# Antibody replacements against a Mucilaginibacter helix-turn-helix protein

The target is a helix-turn-helix domain-containing protein from Mucilaginibacter.

Target sequence: MYMLPLSYFFEMAECDPRISVTHVGLYAAIIYYWHRLDCPGSFRVFAKELMKLAKISSCTTYHKCIRDLNAYGYLNYEPSFDRKVGSLIIFTSINHNQRNE

Starting antibody Fv, numbered sequentially along each chain: VH: DVQLQESGPSLVKPSQTLSLTCSVTGDSISLSMWSWIRKFPGNRLEYMGYVLSEENTGYNPSLKSRISITRDTSKNQYYLDLNSVTTEDTATYYCANLNYGYWGQGTLVTVSA VL: DIVLTQSPATLSVTPGNSVSLSCRASQSIYFYLHWYQQKSHESPRLLIKYADTLVSGIPSRFSGSGSGTDFTLSINSVETEDFGMYFCQQNFDDPRTFGGGTKLEIK

Here is the predicted structure of the unmutated complex.
């Protein structure tokens, strides 16, 4: 059917030395938030909400971590320039499930 | 066994506020996304919006200035308020949890003078 | 808003024959497409999640296929209880949207 984001993440991360426990924690927090929204294809979220869930207290740490996950190919992240509108997230597994399986 | 039931008036006058209640039994509303959907005459469905928490709601932009969706976890109920209704708001209104496919029976609301 | 276009608007079929219902999205929604059935005087009933995943308790004569923009609901050997309205619904992005529906009726 389709690969769940968590399974996709660990399949890629198993041999990726760039992934730390902080990346794992943030990705899990993103998955939890996604489940609460009925697992949509794309969704918006504020950094504050994810930092609280992932137990990340530093904005610098959070932004490095989310940008890493985007740059390494674990999710697509588009920051928002409107403070009333959260940043956009789409899991990379969406492309993997559509074509390569 | 989860059940959803809509309640409220069946007739509302133009310019008034349409207010509906969804009563949920068999599950807590605290952790899930709960939605309102309406079906117009002619079988067109419109997703109206959801409540996830007091600070996390999402509304269809077509309704954004007129709609409010709220909840009361102590009563296990959530609510729809639609302001400034017109005859074009005549529809069958459903409460639903789309993730699990749970829907209420629907309640017909007619807007007429 | 993502527009879902269902065709045909009405489909007449003799019980025992098979049918296919179309849903086309105005942009790629990948596999984030659900199918509902609504019979007269009933609430919508979820049939298929995520384009092709049959919901528990739904008869195996129902199946879904497609991805991206083009989706199909198939009913193999239509039964008399299958007549009614069928809607597609996208779960890709907010606001979630529904198709205009296909009425399946007896020929």
């Amino acid at each position: 059917m389709y690969m769940l984001p968590l399974s996709y993440f660990f399949e890629m991360a198993e041999c990726d030395p760039r992934i730390s426990v902080t990346h794992v924690g943030l990705y899990a927090a993103i998955i939890y938030y996604w489940h609460r929204l009925d697992c949509p294809g794309s969704f918006r979220v504020f950094a504050k909400e994810l930092m609280k869930l992932a137990k990340i207290s530093s904005c610098t740490t959070y932004h490095k971590c989310i940008r890493d996950l985007n740059a390494y190919g674990y999710l697509n992240y588009e920051p928002s320039f409107d403070r009333k509108v959260g940043s956009l997230i789409i899991f990379t597994s969406i492309n993997h499930n559509q074509r390569n399986e | 066994d989860v059940q959803l039931q809509e309640s409220g008036p069946s007739l509302v006058k133009p310019s008034q506020t349409l207010s509906l209640t969804c009563s949920v039994t068999g599950d807590s509303i605290s952790l899930s996304m709960w939605s309102w959907i309406r079906k117009f005459p002619g079988n067109r469905l419109e997703y109206m919006g959801y409540v996830l928490s007091e600070e996390n709601t999402g509304y269809n932009p077509s309704l954004k200035s007129r709609i409010s969706i709220t909840r009361d976890t102590s009563k296990n109920q959530y609510y729809l308020d639609l302001n400034s209704v017109t005859t074009e708001d005549t529809a069958t209104y459903y409460c639903a949890n789309l993730n699990y496919g749970y829907w209420g029976q629907g309640t017909l609301v007619t807007v007429s003078a | 808003d993502i527009v879902l276009t269902q065709s045909p608007a009405t489909l007449s079929v003799t019980p025992g024959n098979s049918v296919s219902l179309s849903c086309r999205a105005s942009q790629s929604i990948y596999f984030y497409l659900h199918w509902y059935q609504q019979k007269s005087h009933e609430s919508p009933r979820l049939l298929i999640k995520y384009a092709d995943t049959l919901v528990s308790g739904i008869p195996s004569r129902f199946s879904g296929s497609g991805s991206g923009t083009d989706f199909t609901l198939s009913i193999n050997s239509v039964e008399t209880e299958d007549f009614g309205m069928y809607f597609c619904q996208q779960n890709f992005d907010d606001p979630r949207t529904f198709g205009g529906g296909t009425k399946l009726e007896i020929k």

All structures and binding effects described here are computed, and none has been measured.

## L:p.Tyr32Phe

Antibody residues carry L: (light chain) or H: (heavy chain), while target residues have no prefix. L:Tyr32, in CDR-L1, rests against the target's Pro40, Gly41 and Ile94. Assume it becomes phenylalanine. Is binding predicted to drop?

No, it is predicted to rise, and this mutant becomes the current lead. The ring keeps all three partners, so this largely nonpolar patch probably suits it better without a hydroxyl that is costly to bury.

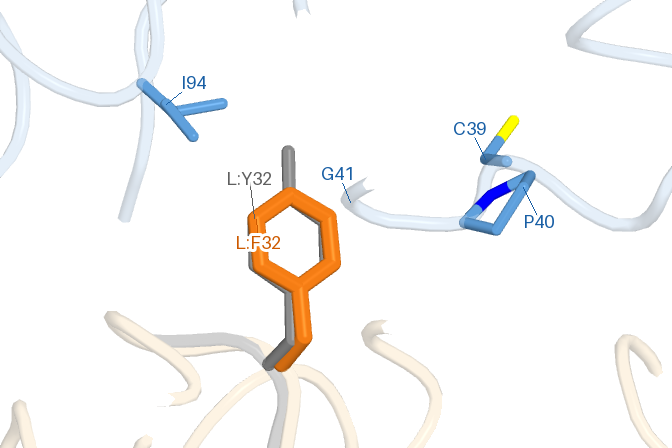
L:p.Tyr32Phe, with the old side chain gray, the new one orange, and target Cys39, Pro40, Gly41 and Ile94 blue. The close-ups each come from a single predicted structure, whose polar contacts are dashed; some don't hold up in repeat predictions, and the text doesn't count them.

## L:p.Phe31His

L:Phe31, also in CDR-L1, touches Tyr2, Ile94 and Asn97. What is the net effect of placing histidine here?

Essentially none is predicted, so the current lead stays. Histidine retains only Tyr2, and L:Tyr30 loses Gln98, suggesting that the missing contacts contribute little.

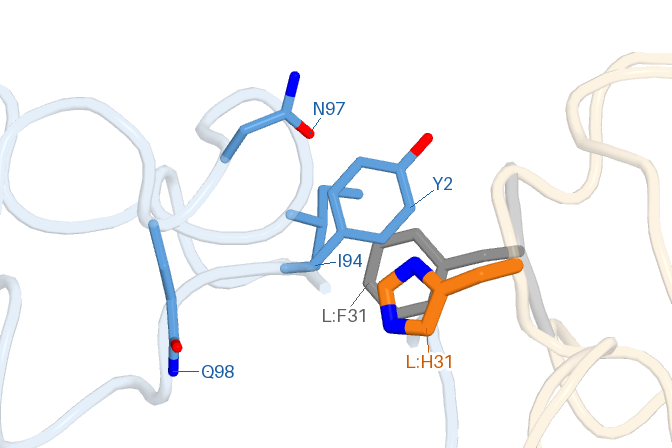
L:p.Phe31His with target Tyr2, Ile94, Asn97 and Gln98.

## L:p.Tyr30Trp and L:p.Asn91Leu

L:Tyr30 in CDR-L1 lies against Ile94 and Gln98, while L:Asn91 in CDR-L3 hydrogen-bonds to the backbone of Asp38, Cys39 and Gly41. With tryptophan and leucine in their respective places, would the antibody hold more firmly?

No, the predicted hold is weaker. Tryptophan shifts to Ile90. Leucine meets Pro40 and keeps the main-chain bond to Gly41, but cannot bond to Asp38 or Cys39. That loss may outweigh new polar contacts elsewhere, although either replacement could be responsible.

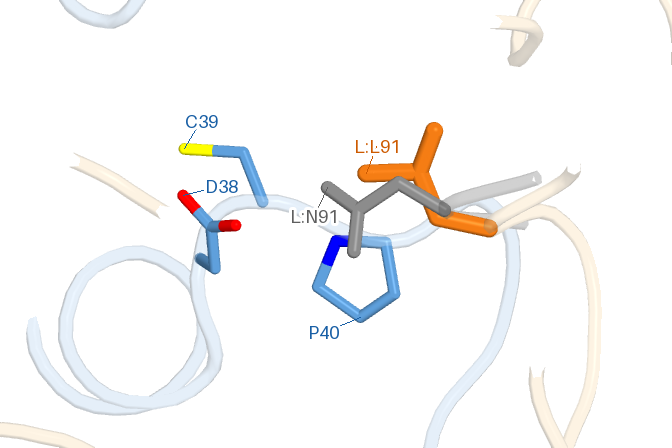
L:p.Asn91Leu with target Asp38, Cys39 and Pro40.

## H:p.Leu52Trp

H:Leu52, in CDR-H2, leans on Arg36 in a target helix. Suppose tryptophan is introduced. Is binding expected to fall?

Yes, it is expected to fall. The larger ring reaches Tyr33 and Leu37 as well as Arg36, while L:Asp93 loses its packing against Ser42. The bulk may shift how the antibody sits, but the contacts give no clear explanation.

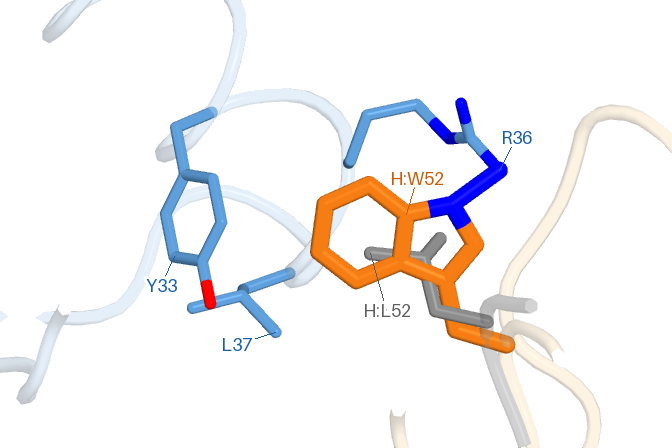
H:p.Leu52Trp with target Tyr33, Arg36 and Leu37.

## H:p.Asn99Tyr

H:Asn99, in CDR-H3, sits against Asp38. How does binding change overall when it becomes tyrosine?

Predicted binding stays about level, and the replacement is not kept. Tyrosine still touches Asp38 and adds a hydrogen bond to it through its own backbone, while L:Asp93 loses its Ser42 packing. The ring itself seems to offer little.

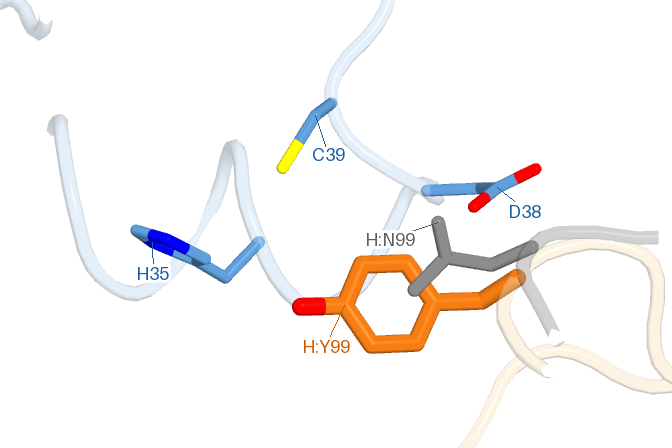
H:p.Asn99Tyr with target His35, Asp38 and Cys39.

## H:p.Leu98Phe and H:p.Asn99Gln

In CDR-H3, H:Leu98 only grazes Asp38, which H:Asn99 contacts more fully. If they were phenylalanine and glutamine, respectively, would the grip be firmer?

Yes, the modelled grip is firmer, and both replacements join the current lead. Both new residues merely brush Asp38, with glutamine also skimming His35. Elsewhere, L:Asn91 gains contact with Pro40 and the L:Phe92 backbone gains a bond to Ser42, although L:Asp93 loses its Ser42 packing. The benefit may come indirectly from better seating of CDR-L3, and neither replacement can take sole credit.

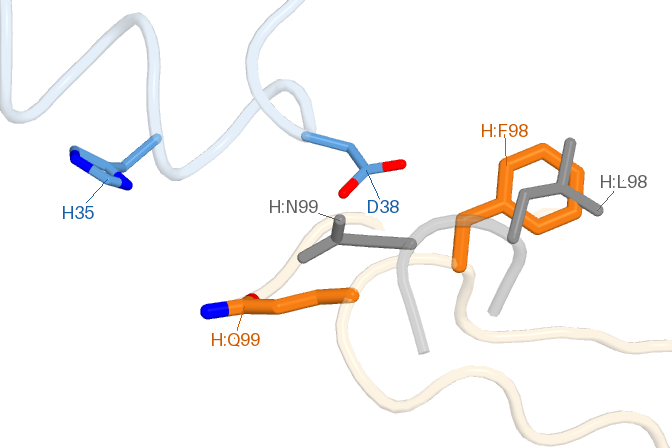
H:p.Leu98Phe and H:p.Asn99Gln with target His35 and Asp38.

## L:p.Phe92Glu

L:Phe92, in CDR-L3, lies against Gly41 and bonds through its backbone to Gly41 and Ser42. Assume glutamate takes over. Does predicted binding drop?

Yes, it drops in the prediction. The Ser42 bonds survive, but the Gly41 contacts disappear, L:Tyr30 leaves Ile94, and L:Asn91 loses its Cys39 bond. Removing the ring appears to unsettle its neighbours, despite a new salt bridge between L:Asp52 and Arg99.

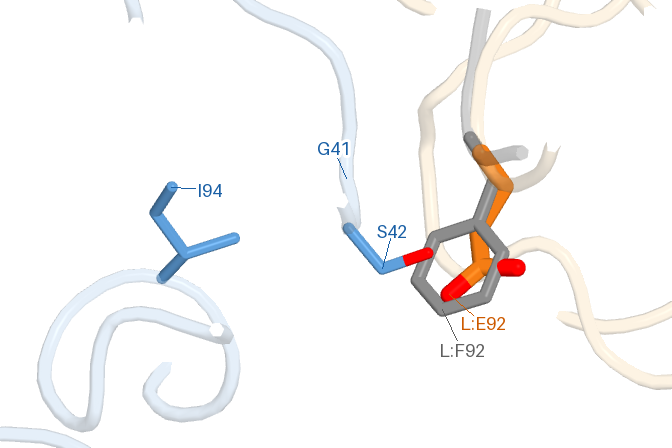
L:p.Phe92Glu with target Gly41, Ser42 and Ile94.

## H:p.Ser32Ala

H:Ser32, in CDR-H1, makes only glancing contact with Arg36. What is the net result of trimming it to alanine?

Computed binding is about the same, and the current lead stands. Alanine has no persistent target contact, so the serine hydroxyl is probably dispensable.

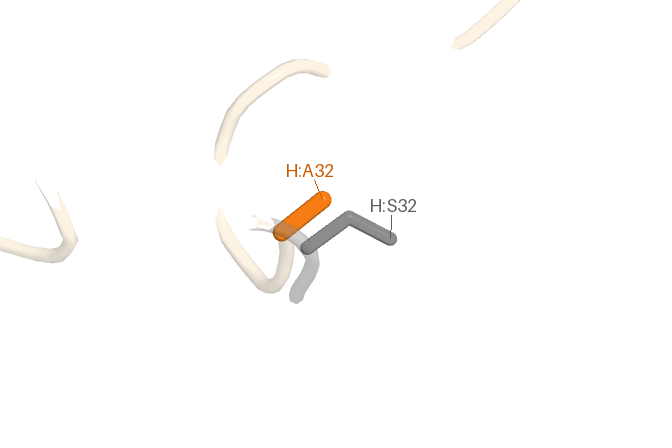
H:p.Ser32Ala, with no target residue near enough to draw.

## L:p.Tyr30Lys

In the current lead, L:Tyr30 rests on Ile94. Would lysine here hold the target more tightly?

No, less tightly, according to the prediction. Lysine finds no lasting partner, although L:Phe31 picks up Asn95 and His96. A flexible, charged side chain is probably a poor substitute for a ring covering the hydrophobic Ile94.

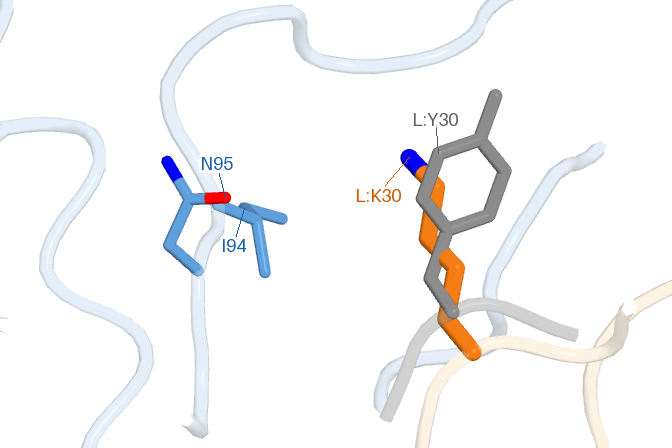
L:p.Tyr30Lys with target Ile94 and Asn95.

## L:p.Tyr30Ile and L:p.Arg96Tyr

L:Tyr30 contacts Ile94, and L:Arg96 in CDR-L3 hydrogen-bonds to the Leu37 backbone. Suppose they become isoleucine and tyrosine, respectively. Is binding predicted to weaken?

Yes, the predicted loss is large. Isoleucine still meets Ile94, but tyrosine loses the hydrogen bond and scarcely reaches Leu37 and Pro40. L:Asn91 also gives up its Cys39 bond and Pro40 contact. This points toward arginine as an anchor for the loop, though the pair does not isolate its role.

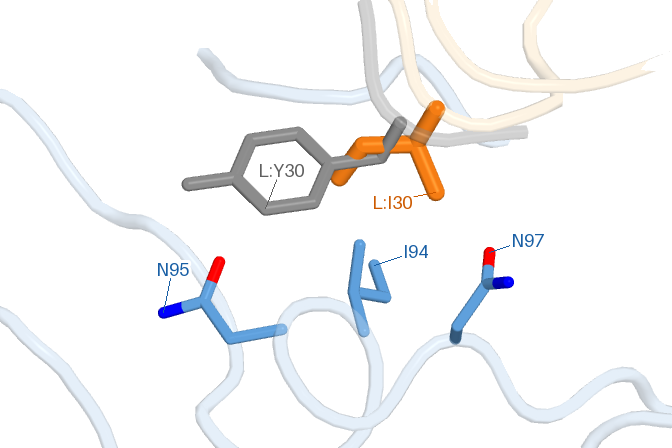
L:p.Tyr30Ile with target Ile94, Asn95 and Asn97.

## L:p.Phe92Leu

L:Phe92 touches Gly41 and makes backbone bonds to Gly41 and Ser42. What is the net effect of switching it to leucine?

A large net loss in binding is predicted. Leucine preserves those contacts and H:Met33 gains a backbone bond with Arg36, but L:Tyr30 loses Ile94, as it does with glutamate here. The aromatic ring may support CDR-L1 in a way that hydrophobicity alone cannot. The contacts leave the size of the loss unexplained.

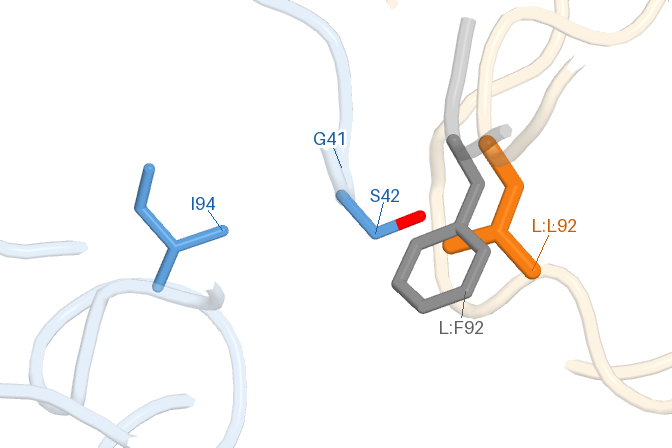
L:p.Phe92Leu with target Gly41, Ser42 and Ile94.

## H:p.Leu31Ser and H:p.Tyr50Phe

H:Leu31 in CDR-H1 bonds through its backbone to Arg36, and H:Tyr50 in CDR-H2 presses against Leu37. Would serine and phenylalanine, respectively, give a firmer hold?

No, the modelled hold is about as firm as before, and neither is kept. Both contacts persist, plausibly because the first needs only the main chain and the second needs no hydroxyl.

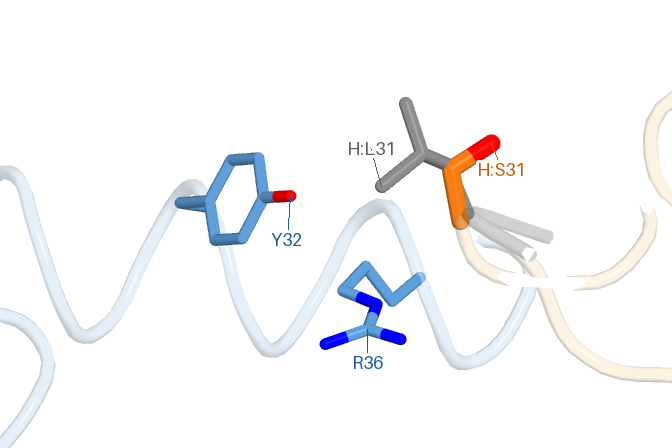
H:p.Leu31Ser with target Tyr32 and Arg36.

## H:p.Ser30Thr

H:Ser30, in CDR-H1, just brushes Arg36. Assume threonine replaces it. Is binding expected to decline?

No, it is expected to stay level, leaving the current lead unchanged. Threonine's contact with Arg36 is equally faint, so the added methyl group probably finds little to cover.

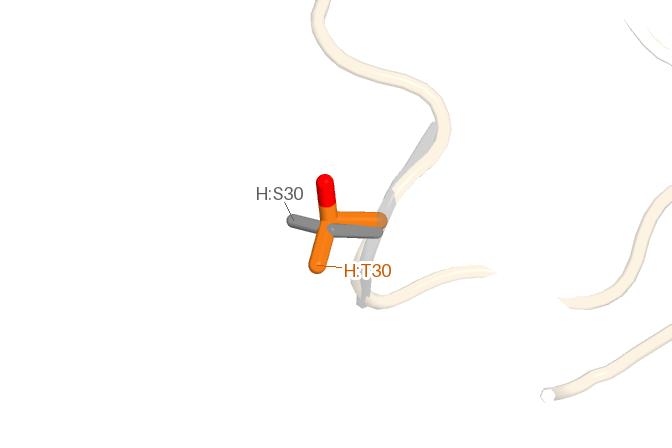
H:p.Ser30Thr, with no target residue near enough to draw.

## L:p.Phe31Tyr

L:Phe31 now lies against Tyr2 and Ile94. On balance, what does changing it to tyrosine do?

It makes little predicted difference and is not carried forward. Tyrosine keeps Ile94 and trades Tyr2 for Asn97. The H:Gln99 backbone gains a bond to Asp38, while L:Asn91 loses Pro40. Together with histidine, this suggests a position that accepts different aromatic rings.

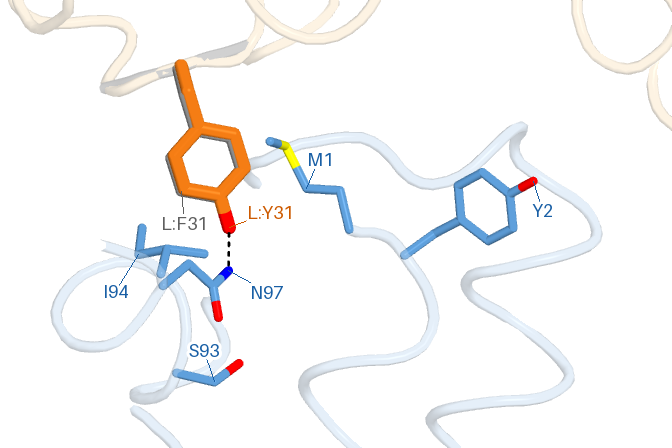
L:p.Phe31Tyr with target Met1, Tyr2, Ser93, Ile94 and Asn97.

## H:p.Leu52Phe and L:p.Phe31Leu

H:Leu52 contacts Arg36, and L:Phe31 contacts Tyr2 and Ile94. If they exchanged side chains, would the antibody hold more firmly?

No, it is predicted to hold less firmly. H:Phe52 keeps Arg36, but L:Leu31 loses both partners and only skims Met1 and Arg99. Either extra bulk in CDR-H2, echoing the tryptophan mutant, or the missing CDR-L1 ring could be the cause.

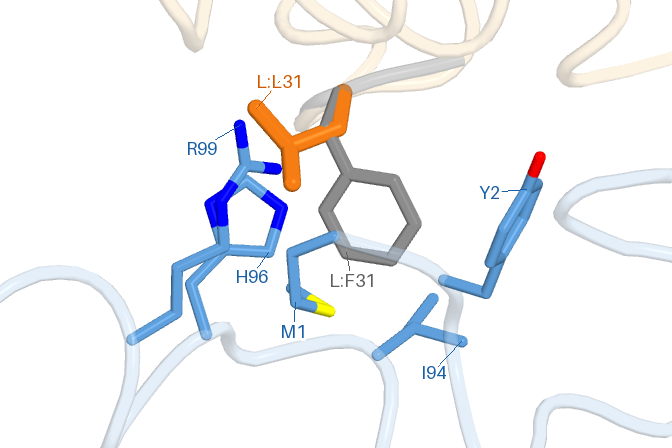
L:p.Phe31Leu with target Met1, Tyr2, Ile94, His96 and Arg99.

## L:p.Phe31Met and L:p.Phe32Leu

L:Phe31 covers Tyr2 and Ile94, while L:Phe32 covers Pro40, Gly41 and Ile94. Suppose they become methionine and leucine, respectively. Is binding predicted to drop?

Yes, a drop is predicted. Methionine settles on Asn97, and leucine only grazes Cys39 and the ring's former partners. L:Phe92 gains Ile94 but loses a Ser42 bond, L:Tyr50 loses its Cys39 bond, and L:Asn91 leaves Pro40. Flat rings likely fill this surface better, though the two effects cannot be separated.

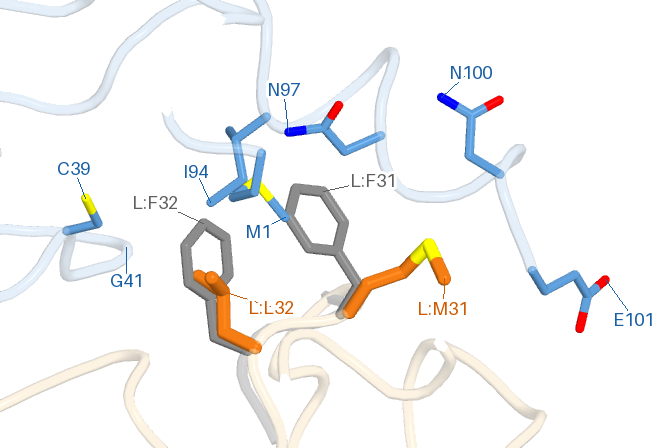
L:p.Phe31Met and L:p.Phe32Leu with target residues including Cys39, Gly41, Ile94 and Asn97.

## L:p.Tyr30Gly

L:Tyr30 sits against Ile94. What is the net effect of removing its side chain to give glycine?

The prediction is a net loss in binding. Glycine leaves Ile94 and makes only slight contact with His96. As with lysine, lost hydrophobic packing is the likely cause, perhaps compounded by a more flexible loop.

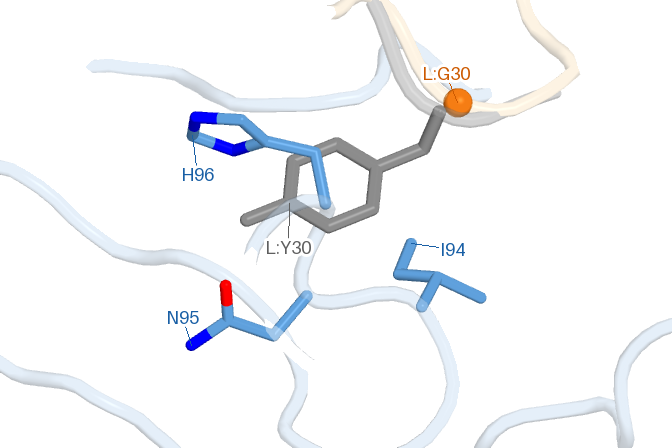
L:p.Tyr30Gly with target Ile94, Asn95 and His96.

## What this target wants from a binder

The best design overall carries L:p.Tyr32Phe, H:p.Leu98Phe and H:p.Asn99Gln. Its predicted binding is far better than the starting antibody's, with moderate confidence in the modelled interface.

Final sequence: VH: DVQLQESGPSLVKPSQTLSLTCSVTGDSISLSMWSWIRKFPGNRLEYMGYVLSEENTGYNPSLKSRISITRDTSKNQYYLDLNSVTTEDTATYYCANFQYGYWGQGTLVTVSA VL: DIVLTQSPATLSVTPGNSVSLSCRASQSIYFFLHWYQQKSHESPRLLIKYADTLVSGIPSRFSGSGSGTDFTLSINSVETEDFGMYFCQQNFDDPRTFGGGTKLEIK

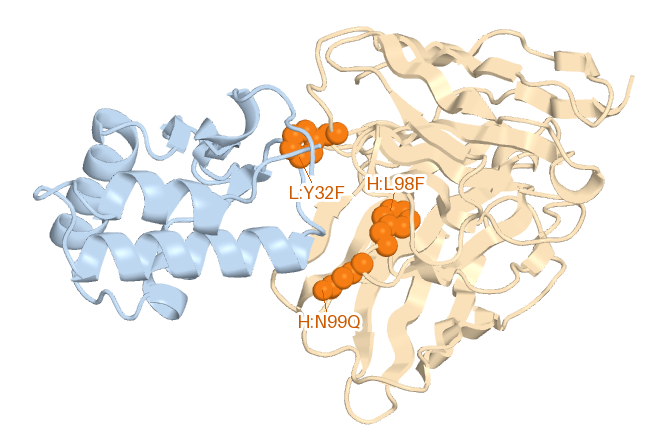
The final complex, with the target pale blue, the antibody pale orange, and side chains differing from the start as orange spheres.

The predictions favor hydrogen bonds along the target backbone from Leu37 to Ser42. L:Asn91, L:Arg96 and L:Tyr50 supply polar side chains for these, L:Phe92 contributes its main chain, and L:Asp93 adds a bond to Ser42.

Around Pro40, Gly41 and Ile94, they favor aromatic rings: tyrosine at L:30 and phenylalanine at L:32 and L:92, with phenylalanine, tyrosine or histidine at L:31. Along the target helix, H:Met33 and H:Tyr50 cover Leu37, H:Asn56 bonds to Tyr33, and the modestly sized H:Leu52 suits Arg36. H:Phe98 and H:Gln99 are favored as a pair, while the small side chains tried at H:30 to H:32 change little.

The predictions discourage removing the ring at L:30 or L:92 and adding bulk at H:52. On the less direct evidence of paired replacements, they also discourage losing the rings at L:31 and L:32 or the hydrogen-bonding side chains of L:Asn91 and L:Arg96.